Researcher: A leucine on one of the target's strands lies at the heart of this site, with the binder's loops gathered around it. The target is an archaeal serine protease, or possibly one domain of it: MNSIPHSEETVLNALDQIIRCVVNVSTVRIFKDVFYRPVPVEGMGSGVFIDPDGYILTNNHVVSGAERIKITFIDGHITEGNVLGTSAIHDIAIIKIKEKDLPVPPLG

The starting binder is a nanobody: QVQLVESGGGLVQAGGSLRLSCAASGFTLRFATVYWYRQAPGKEREWVAAIEMFFDDTEYADSVKGRFTISRDNAKNTVYLQMNSLKPEDTAVYYCYVKLGEDYWGQGTQVTVSA

Predicted starting complex, target first:
């Protein structure tokens, strides 16, 4: 009468691992209105680590045209990101950050 | 430190073929968009082709469509430009390029196509 079910512990560990792989992607971009006046617009979306060396997958529409890209980790750590690659057709972007040894989901 | 190194240029007769290489260090190309540009003497640098490495989305300038093909070898962190049916108008220095906060250009490789 002294053991916790392995299946319950396994599910909790998997959820914790997945949650740590998700980040917030925040952006500011400049649009021009019908009178060609610059208007700053903030954007926000989610991203996921895809490689321990600081690569994040997000949607292209979140980062397209952005002046600055801010990445917020689940623990509140903030870093700046740079777009490394994009595909408008698939609506994806790859962001590089300086951090390493990051958690990655088992998606391969 | 990010570095790009082109190789494979040379002298070839019209109708011939060359394969250029762009090897990267300091980051992995497998997630990048890699661009090829060229610059002929007295002309501005012009875009030739691009590959988005994650999905293998390729694009080509109209002047090279059907003749040039981008490929890659992720294990060697290298992108290739296969140039077939070469014309004298293809004579230029060819550069690979990646943007990662800053612009990163290779040193360029000379391609000369004789009539």
């Amino acid at each position: 009468m002294n053991s916790i079910p392995h299946s319950e512990e396994t599910v909790l560990n998997a959820l914790d691992q997945i949650i740590r792989c998700v980040v917030n992607v925040s952006t500011v971009r400049i649009f021009k209105d019908v009178f060609y006046r610059p208007v700053p617009v903030e954007g926000m979306g989610s991203g996921v680590f895809i490689d321990p060396d600081g690569y994040i997958l997000t949607n292209n529409h979140v980062v397209s045209g952005a002046e600055r890209i801010k990445i917020t980790f689940i623990d509140g750590h903030i870093t700046e990101g740079n777009v490394l690659g994009t595909s408008a057709i698939h609506d994806i972007a790859i962001i590089k950050i300086k951090e390493k040894d990051l958690p990655v989901p088992p998606l391969g | 430190q990010v570095q790009l190194v082109e190789s494979g240029g040379g002298l070839v007769q019209a109708g011939g073929s060359l394969r250029l290489s762009c090897a990267a260090s300091g980051f992995t190309l497998r997630f990048a968009t890699v661009y090829w540009y060229r610059q002929a003497p007295g002309k501005e640098r012009e875009w030739v082709a691009a590959i988005e490495m994650f999905f293998d989305d390729t694009e080509y300038a109209d002047s090279v469509k059907g003749r040039f093909t981008i490929s890659r070898d992720n294990a060697k962190n290298t992108v290739y430009l296969q140039m077939n049916s070469l014309k004298p108008e293809d004579t230029a220095v060819y550069y690979c390029y990646v943007k990662l906060g800053e612009d990163y250009w290779g040193q360029g490789t000379q391609v000369t196509v004789s009539a």

Modeller: Every verdict on binding here rests on a prediction of the interface, so structures and outcomes alike are computed, not measured. Numbering runs sequentially along each chain, without an antibody scheme.

That leucine is target L84. Binder F27 and A32 in CDR1 and L100 in CDR3 rest against it, and binder T33 hydrogen-bonds to it backbone to backbone. Binder T28 and F31 cover the area around target Y55, while CDR2 meets target T86, S87, H90 and I92. Each mutation is made on the baseline, the best design so far.

Researcher: Would L100S help or hurt the interaction with the target?

Modeller: Hurt, by prediction. The CDR3 leucine lies against target L84 and K96, and with serine the binder has no reliable placement. A small polar side chain probably cannot replace the nonpolar contact with a leucine and the long stem of a lysine. The starting design stays the baseline.

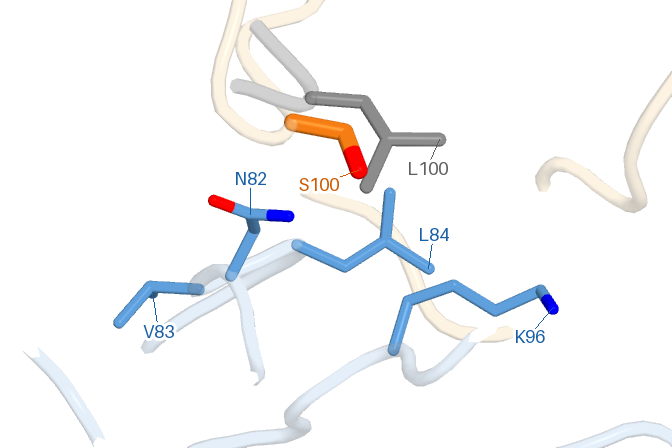
Binder mutation L100S, with the old side chain gray, the new one orange, and target N82, V83, L84 and K96 blue. Only one of the repeated predictions is pictured each time, with dashes for its possible hydrogen bonds; the discussion ignores those that don't recur across predictions.

Researcher: Is G101R an upgrade?

Modeller: No, a predicted downgrade. G101 in CDR3 only grazes target N82, and the arginine design finds no convincing position. There may be too little room for arginine, or the loop may need the backbone freedom of glycine.

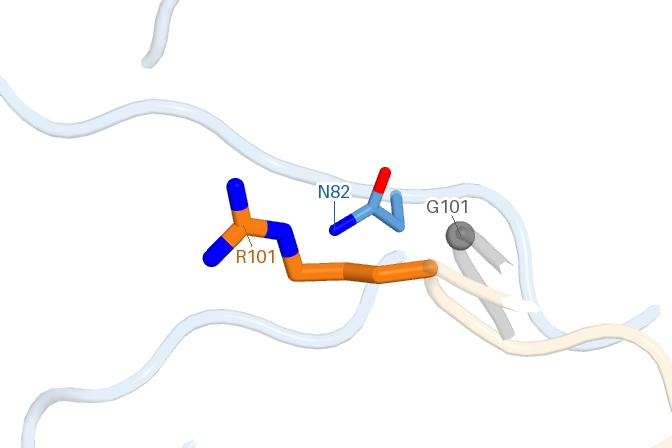
G101R overlaid on the baseline pose, beside target N82.

Researcher: Is binding better after G101A, or not?

Modeller: Not better; it's predicted to be worse. Alanine adds just a methyl group where glycine brushes target N82, yet the binder's placement becomes uncertain. That suggests the trouble goes beyond arginine's charge and length.

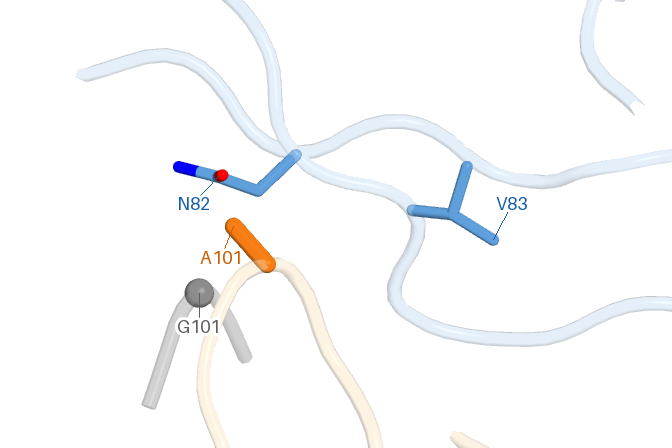
G101A overlaid on the baseline pose, near target N82 and V83.

Researcher: Does A32Y make this a better binder?

Modeller: No, a worse one, as modelled. A32 in CDR1 sits directly against target L84, and no dependable arrangement emerges with tyrosine. Its ring is probably too large for a spot where a methyl group already reaches the target.

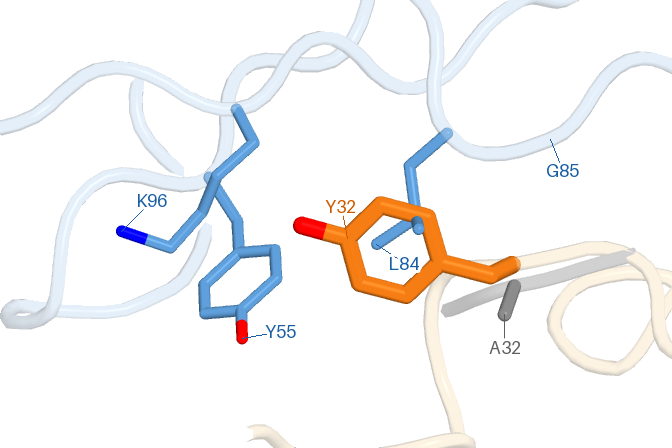
A32Y overlaid on the baseline pose, with target Y55, L84, G85 and K96.

Researcher: Would F31P help or hurt?

Modeller: It's expected to hurt. F31 in CDR1 spreads across target I50, D51, Y55 and I94, a largely hydrophobic patch that suits an aromatic ring. The proline design cannot be placed with confidence. Proline removes that ring and constrains the backbone, and either could be responsible.

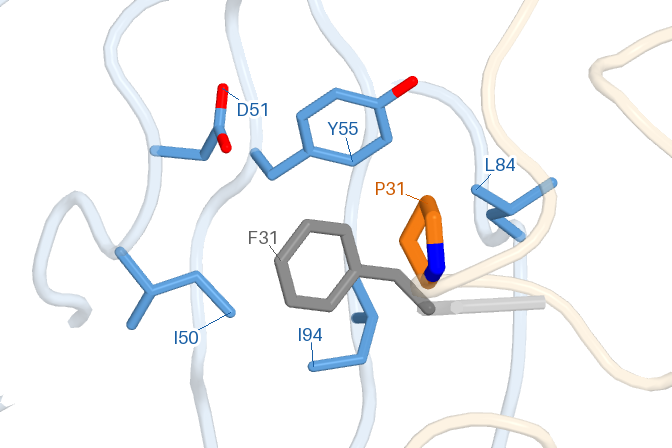
F31P overlaid on the baseline pose, among target I50, D51, Y55 and I94.

Researcher: Is E52R an upgrade?

Modeller: No, it's computed to be a downgrade. E52 in CDR2 leans on target T86 and S87, whereas arginine leaves the binding geometry unresolved. Those small polar residues may not accommodate a longer side chain, though the contacts cannot separate size from charge reversal.

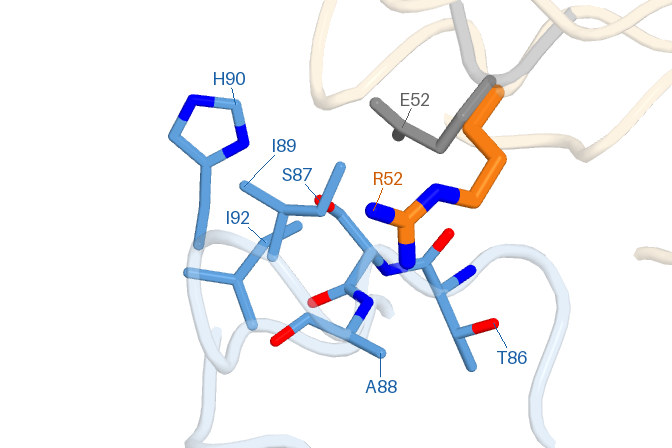
E52R overlaid on the baseline pose, near target T86, S87, H90 and I92.

Researcher: Is binding better after F27W, or not?

Modeller: No, predicted binding is worse. F27 in CDR1 makes a nonpolar contact with target L84, and the tryptophan design has no clear placement. Tryptophan is also aromatic and hydrophobic, so its extra bulk is the likely obstacle.

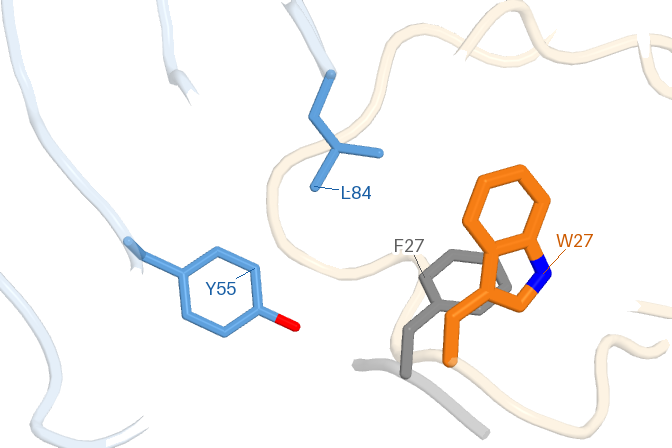
F27W beside target Y55 and L84.

Researcher: Does L100V make the nanobody a better binder?

Modeller: No, a worse one in the prediction. Leucine reaches target L84 and K96, but valine yields no trustworthy contacts. Since serine also fares worse, this position seems to need leucine's reach and shape along with its nonpolar character.

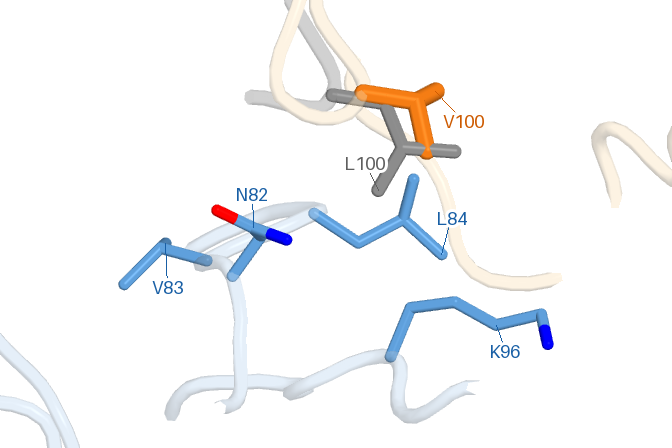
L100V with target N82, V83, L84 and K96.

Researcher: Would F27R help or hurt the interaction?

Modeller: Hurt, as computed. The ring that rests on target L84 gives way to a long, charged side chain, and the binder's position becomes doubtful. Arginine is probably a poor partner for that nonpolar surface.

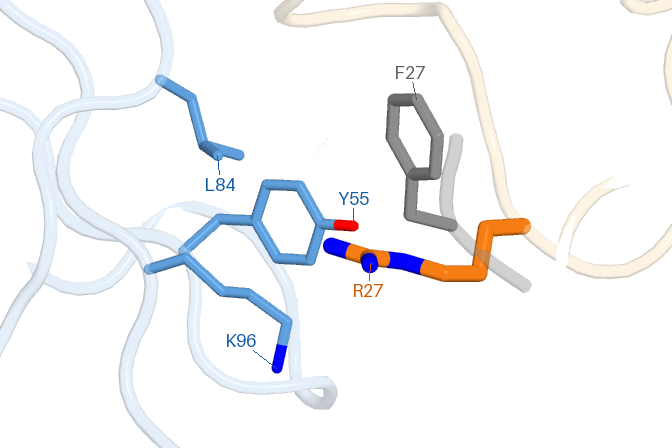
F27R near target Y55, L84 and K96.

Researcher: Is K99H an upgrade?

Modeller: No, a modelled downgrade. K99 in CDR3 only skims target V83 and L84, yet with histidine the complex is poorly defined. Such light contacts don't explain the result. The baseline is still the starting design.

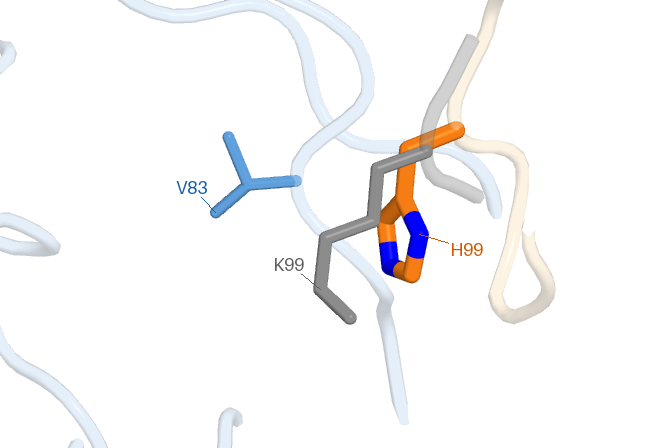
K99H beside target V83.

Researcher: Is binding better after F55L, or not?

Modeller: Better, yes, in the prediction. Leucine at this CDR2 position rests on target H90 and I92, just as phenylalanine does. The difference appears next door, where binder F54 gains contact with target I50 and L57. The smaller side chain may let the loop settle closer to that hydrophobic surface. F55L is carried into the baseline.

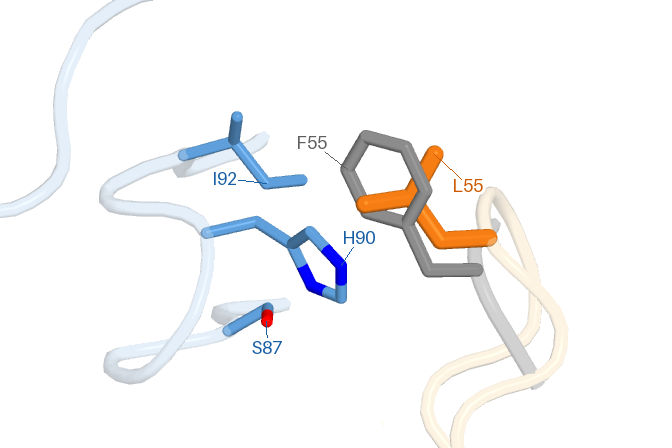
F55L with target S87, H90 and I92.

Researcher: Does T33Q make this a better binder?

Modeller: No, it's predicted to make a far worse one. T33 in CDR1 pairs its backbone with that of target L84 and also hydrogen-bonds to the backbone of target T86. The glutamine design has no credible placement. Glutamine can form hydrogen bonds too, but may be too long to fit so near the strand.

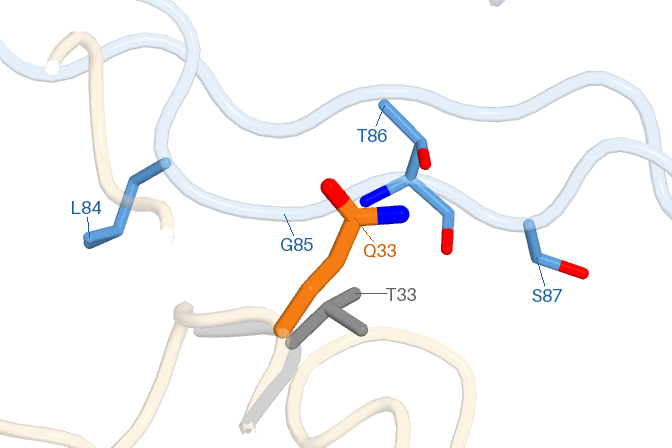
T33Q overlaid on the baseline pose, along target L84, G85, T86 and S87.

Researcher: Would R30E help or hurt?

Modeller: Hurt badly, according to the prediction. In the current baseline, R30 in CDR1 forms a salt bridge with target D51. With glutamate the binder loses its defined position, plausibly because an attraction becomes a repulsion between acids. R30 stays.

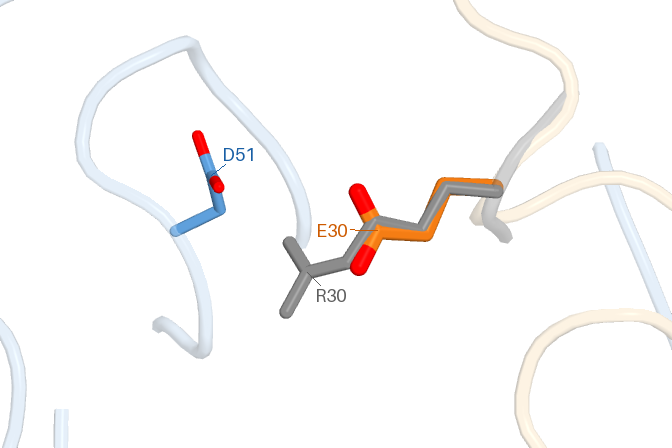
R30E overlaid on the baseline pose, beside target D51.

Researcher: Is L55E an upgrade?

Modeller: Yes, a predicted upgrade. Leucine touches target H90 and I92, while glutamate keeps no consistent contact with the target. Elsewhere, binder T28 gains a hydrogen bond to target Y55, and binder M53 settles against target I92 and I94. Binder R30 loses its salt bridge to target D51, and binder F54 leaves target I50 and L57.

Glutamate may prefer to face water, shifting CDR2 so that methionine covers the isoleucines. The benefit thus looks indirect. E55 replaces L55 in the baseline.

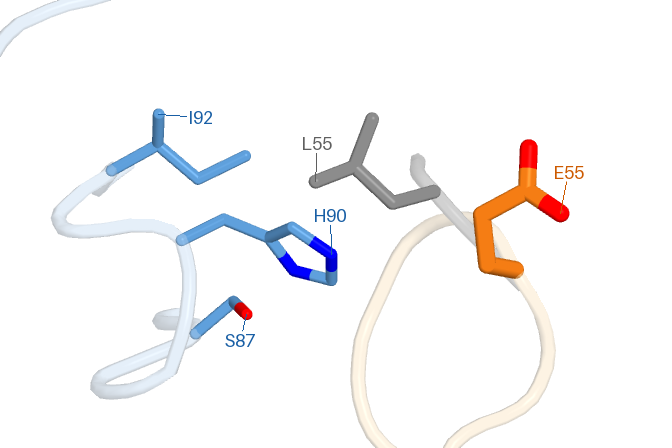
L55E near target S87, H90 and I92.

Researcher: On this baseline, is binding better after G101A, or not?

Modeller: Not at all; modelled binding is far worse. Glycine now lightly touches target N82 and V83, and alanine again leaves the placement uncertain. The changes in CDR2 apparently do nothing to make a side chain acceptable here.

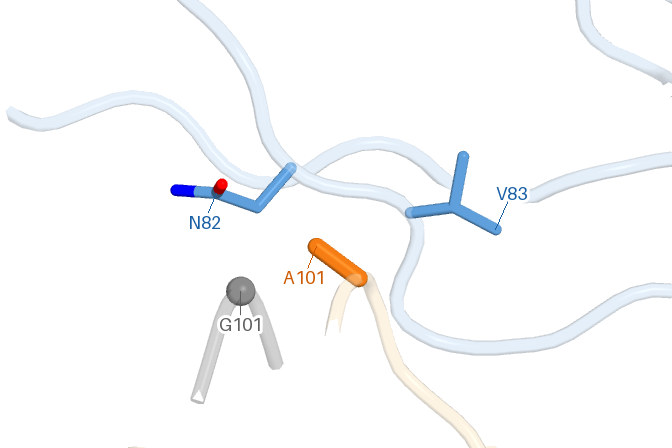
G101A beside target N82 and V83.

Researcher: Does T33N make this a better binder?

Modeller: Yes, it's predicted to. Asparagine preserves the backbone pairing with target L84 and the hydrogen bond to the backbone of target T86. It adds a further hydrogen bond to T86 and fits against target G85, while binder E52 picks up contact with target S87.

Asparagine carries the same amide as glutamine on a chain one carbon shorter, which probably puts it at a suitable distance from the strand, although the glutamine comparison comes from an earlier baseline. N33 is carried forward with E55.

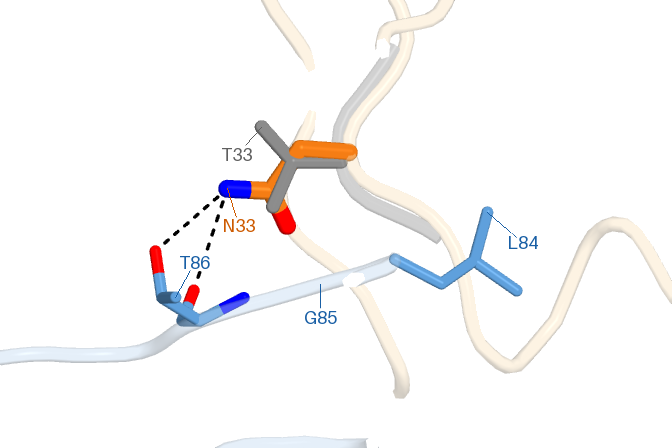
T33N along target L84, G85 and T86.

Researcher: Would G101Q help or hurt the interaction?

Modeller: It's computed to hurt a great deal. Glycine's glancing contact with target N82 and V83 gives way to an unresolved complex. Small, polar and charged replacements all fare worse, which points to tight space or a backbone shape that favors glycine.

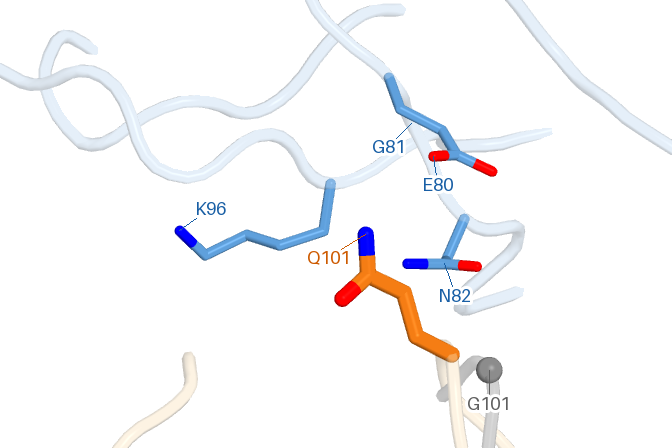
G101Q overlaid on the baseline pose, with target E80, G81, N82 and K96.

Researcher: Is F27L an upgrade?

Modeller: No, more of a sidegrade in the prediction. Leucine keeps phenylalanine's contact with target L84 and also reaches target Y55, without a clear benefit. The aromatic ring seems dispensable, but the baseline keeps F27.

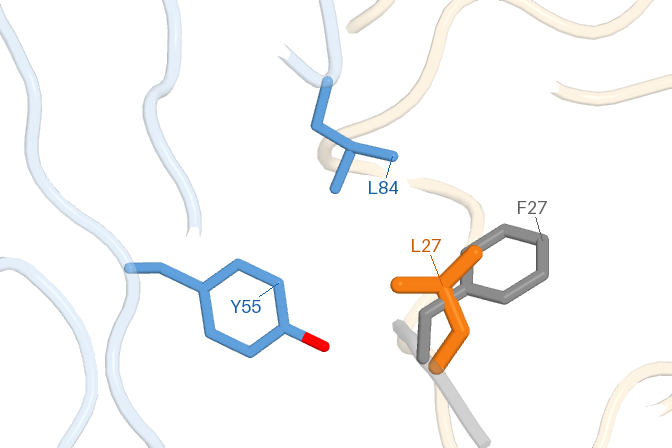
F27L with target Y55 and L84.

Researcher: Is binding better after F27V, or not?

Modeller: Not better; predicted binding is about unchanged. Valine still rests on target L84, so a modest nonpolar side chain appears sufficient. That fits the poorer results for bulky tryptophan and charged arginine on the starting design. F27 stays.

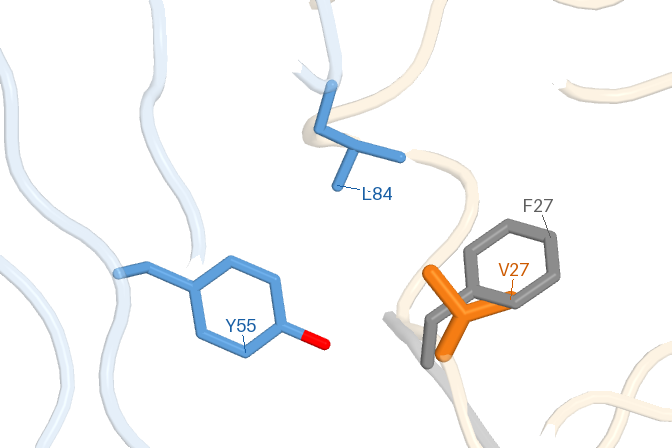
F27V beside target Y55 and L84.

Researcher: Which design is best overall?

Modeller: The one carrying T33N and F55E, the latter reached by way of leucine. Its predicted binding is far better than that of the start, though confidence in the modelled interface is only moderate. Its sequence is: QVQLVESGGGLVQAGGSLRLSCAASGFTLRFANVYWYRQAPGKEREWVAAIEMFEDDTEYADSVKGRFTISRDNAKNTVYLQMNSLKPEDTAVYYCYVKLGEDYWGQGTQVTVSA

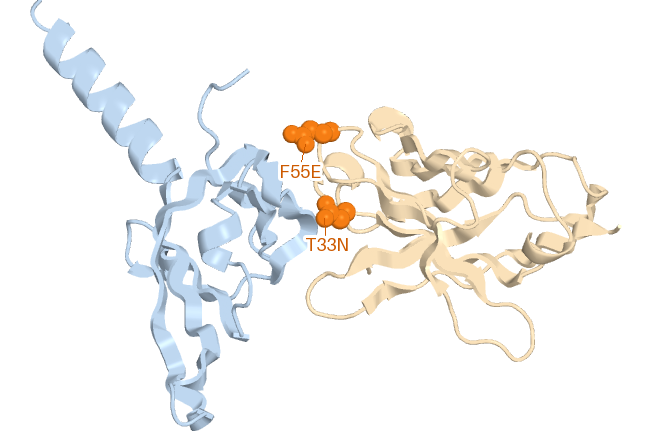
The whole final complex, with the target pale blue, the binder pale orange, and the side chains changed by T33N and F55E as orange spheres.

Researcher: What does this target want from a binder?

Modeller: The predictions favor nonpolar cover for target L84 and hydrogen bonds along its strand. The cover comes from a small alanine at binder position 32, leucine at 100, and phenylalanine, leucine or valine at 27. Asparagine is the favored residue at binder position 33, where it bonds to target L84 and T86.

On the neighbouring patch, they favor the aromatic binder F31 against target I50, D51, Y55 and I94, with binder T28 hydrogen-bonding to Y55. In CDR2, binder M53 lies across target G85, T86, I92, A93 and I94, and binder F54 meets I94, though no mutation tests T28, M53 or F54 directly. Glutamate is favored at binder position 52, against target S87, and at 55, where it seems to help without steady contact of its own.

The predictions argue against tryptophan or arginine at binder position 27, glutamate at 30, proline at 31, a bulky ring at 32, the longer amide at 33 and arginine at 52. In CDR3, they favor lysine over histidine at 99, leucine over shorter side chains at 100, and leaving glycine at 101.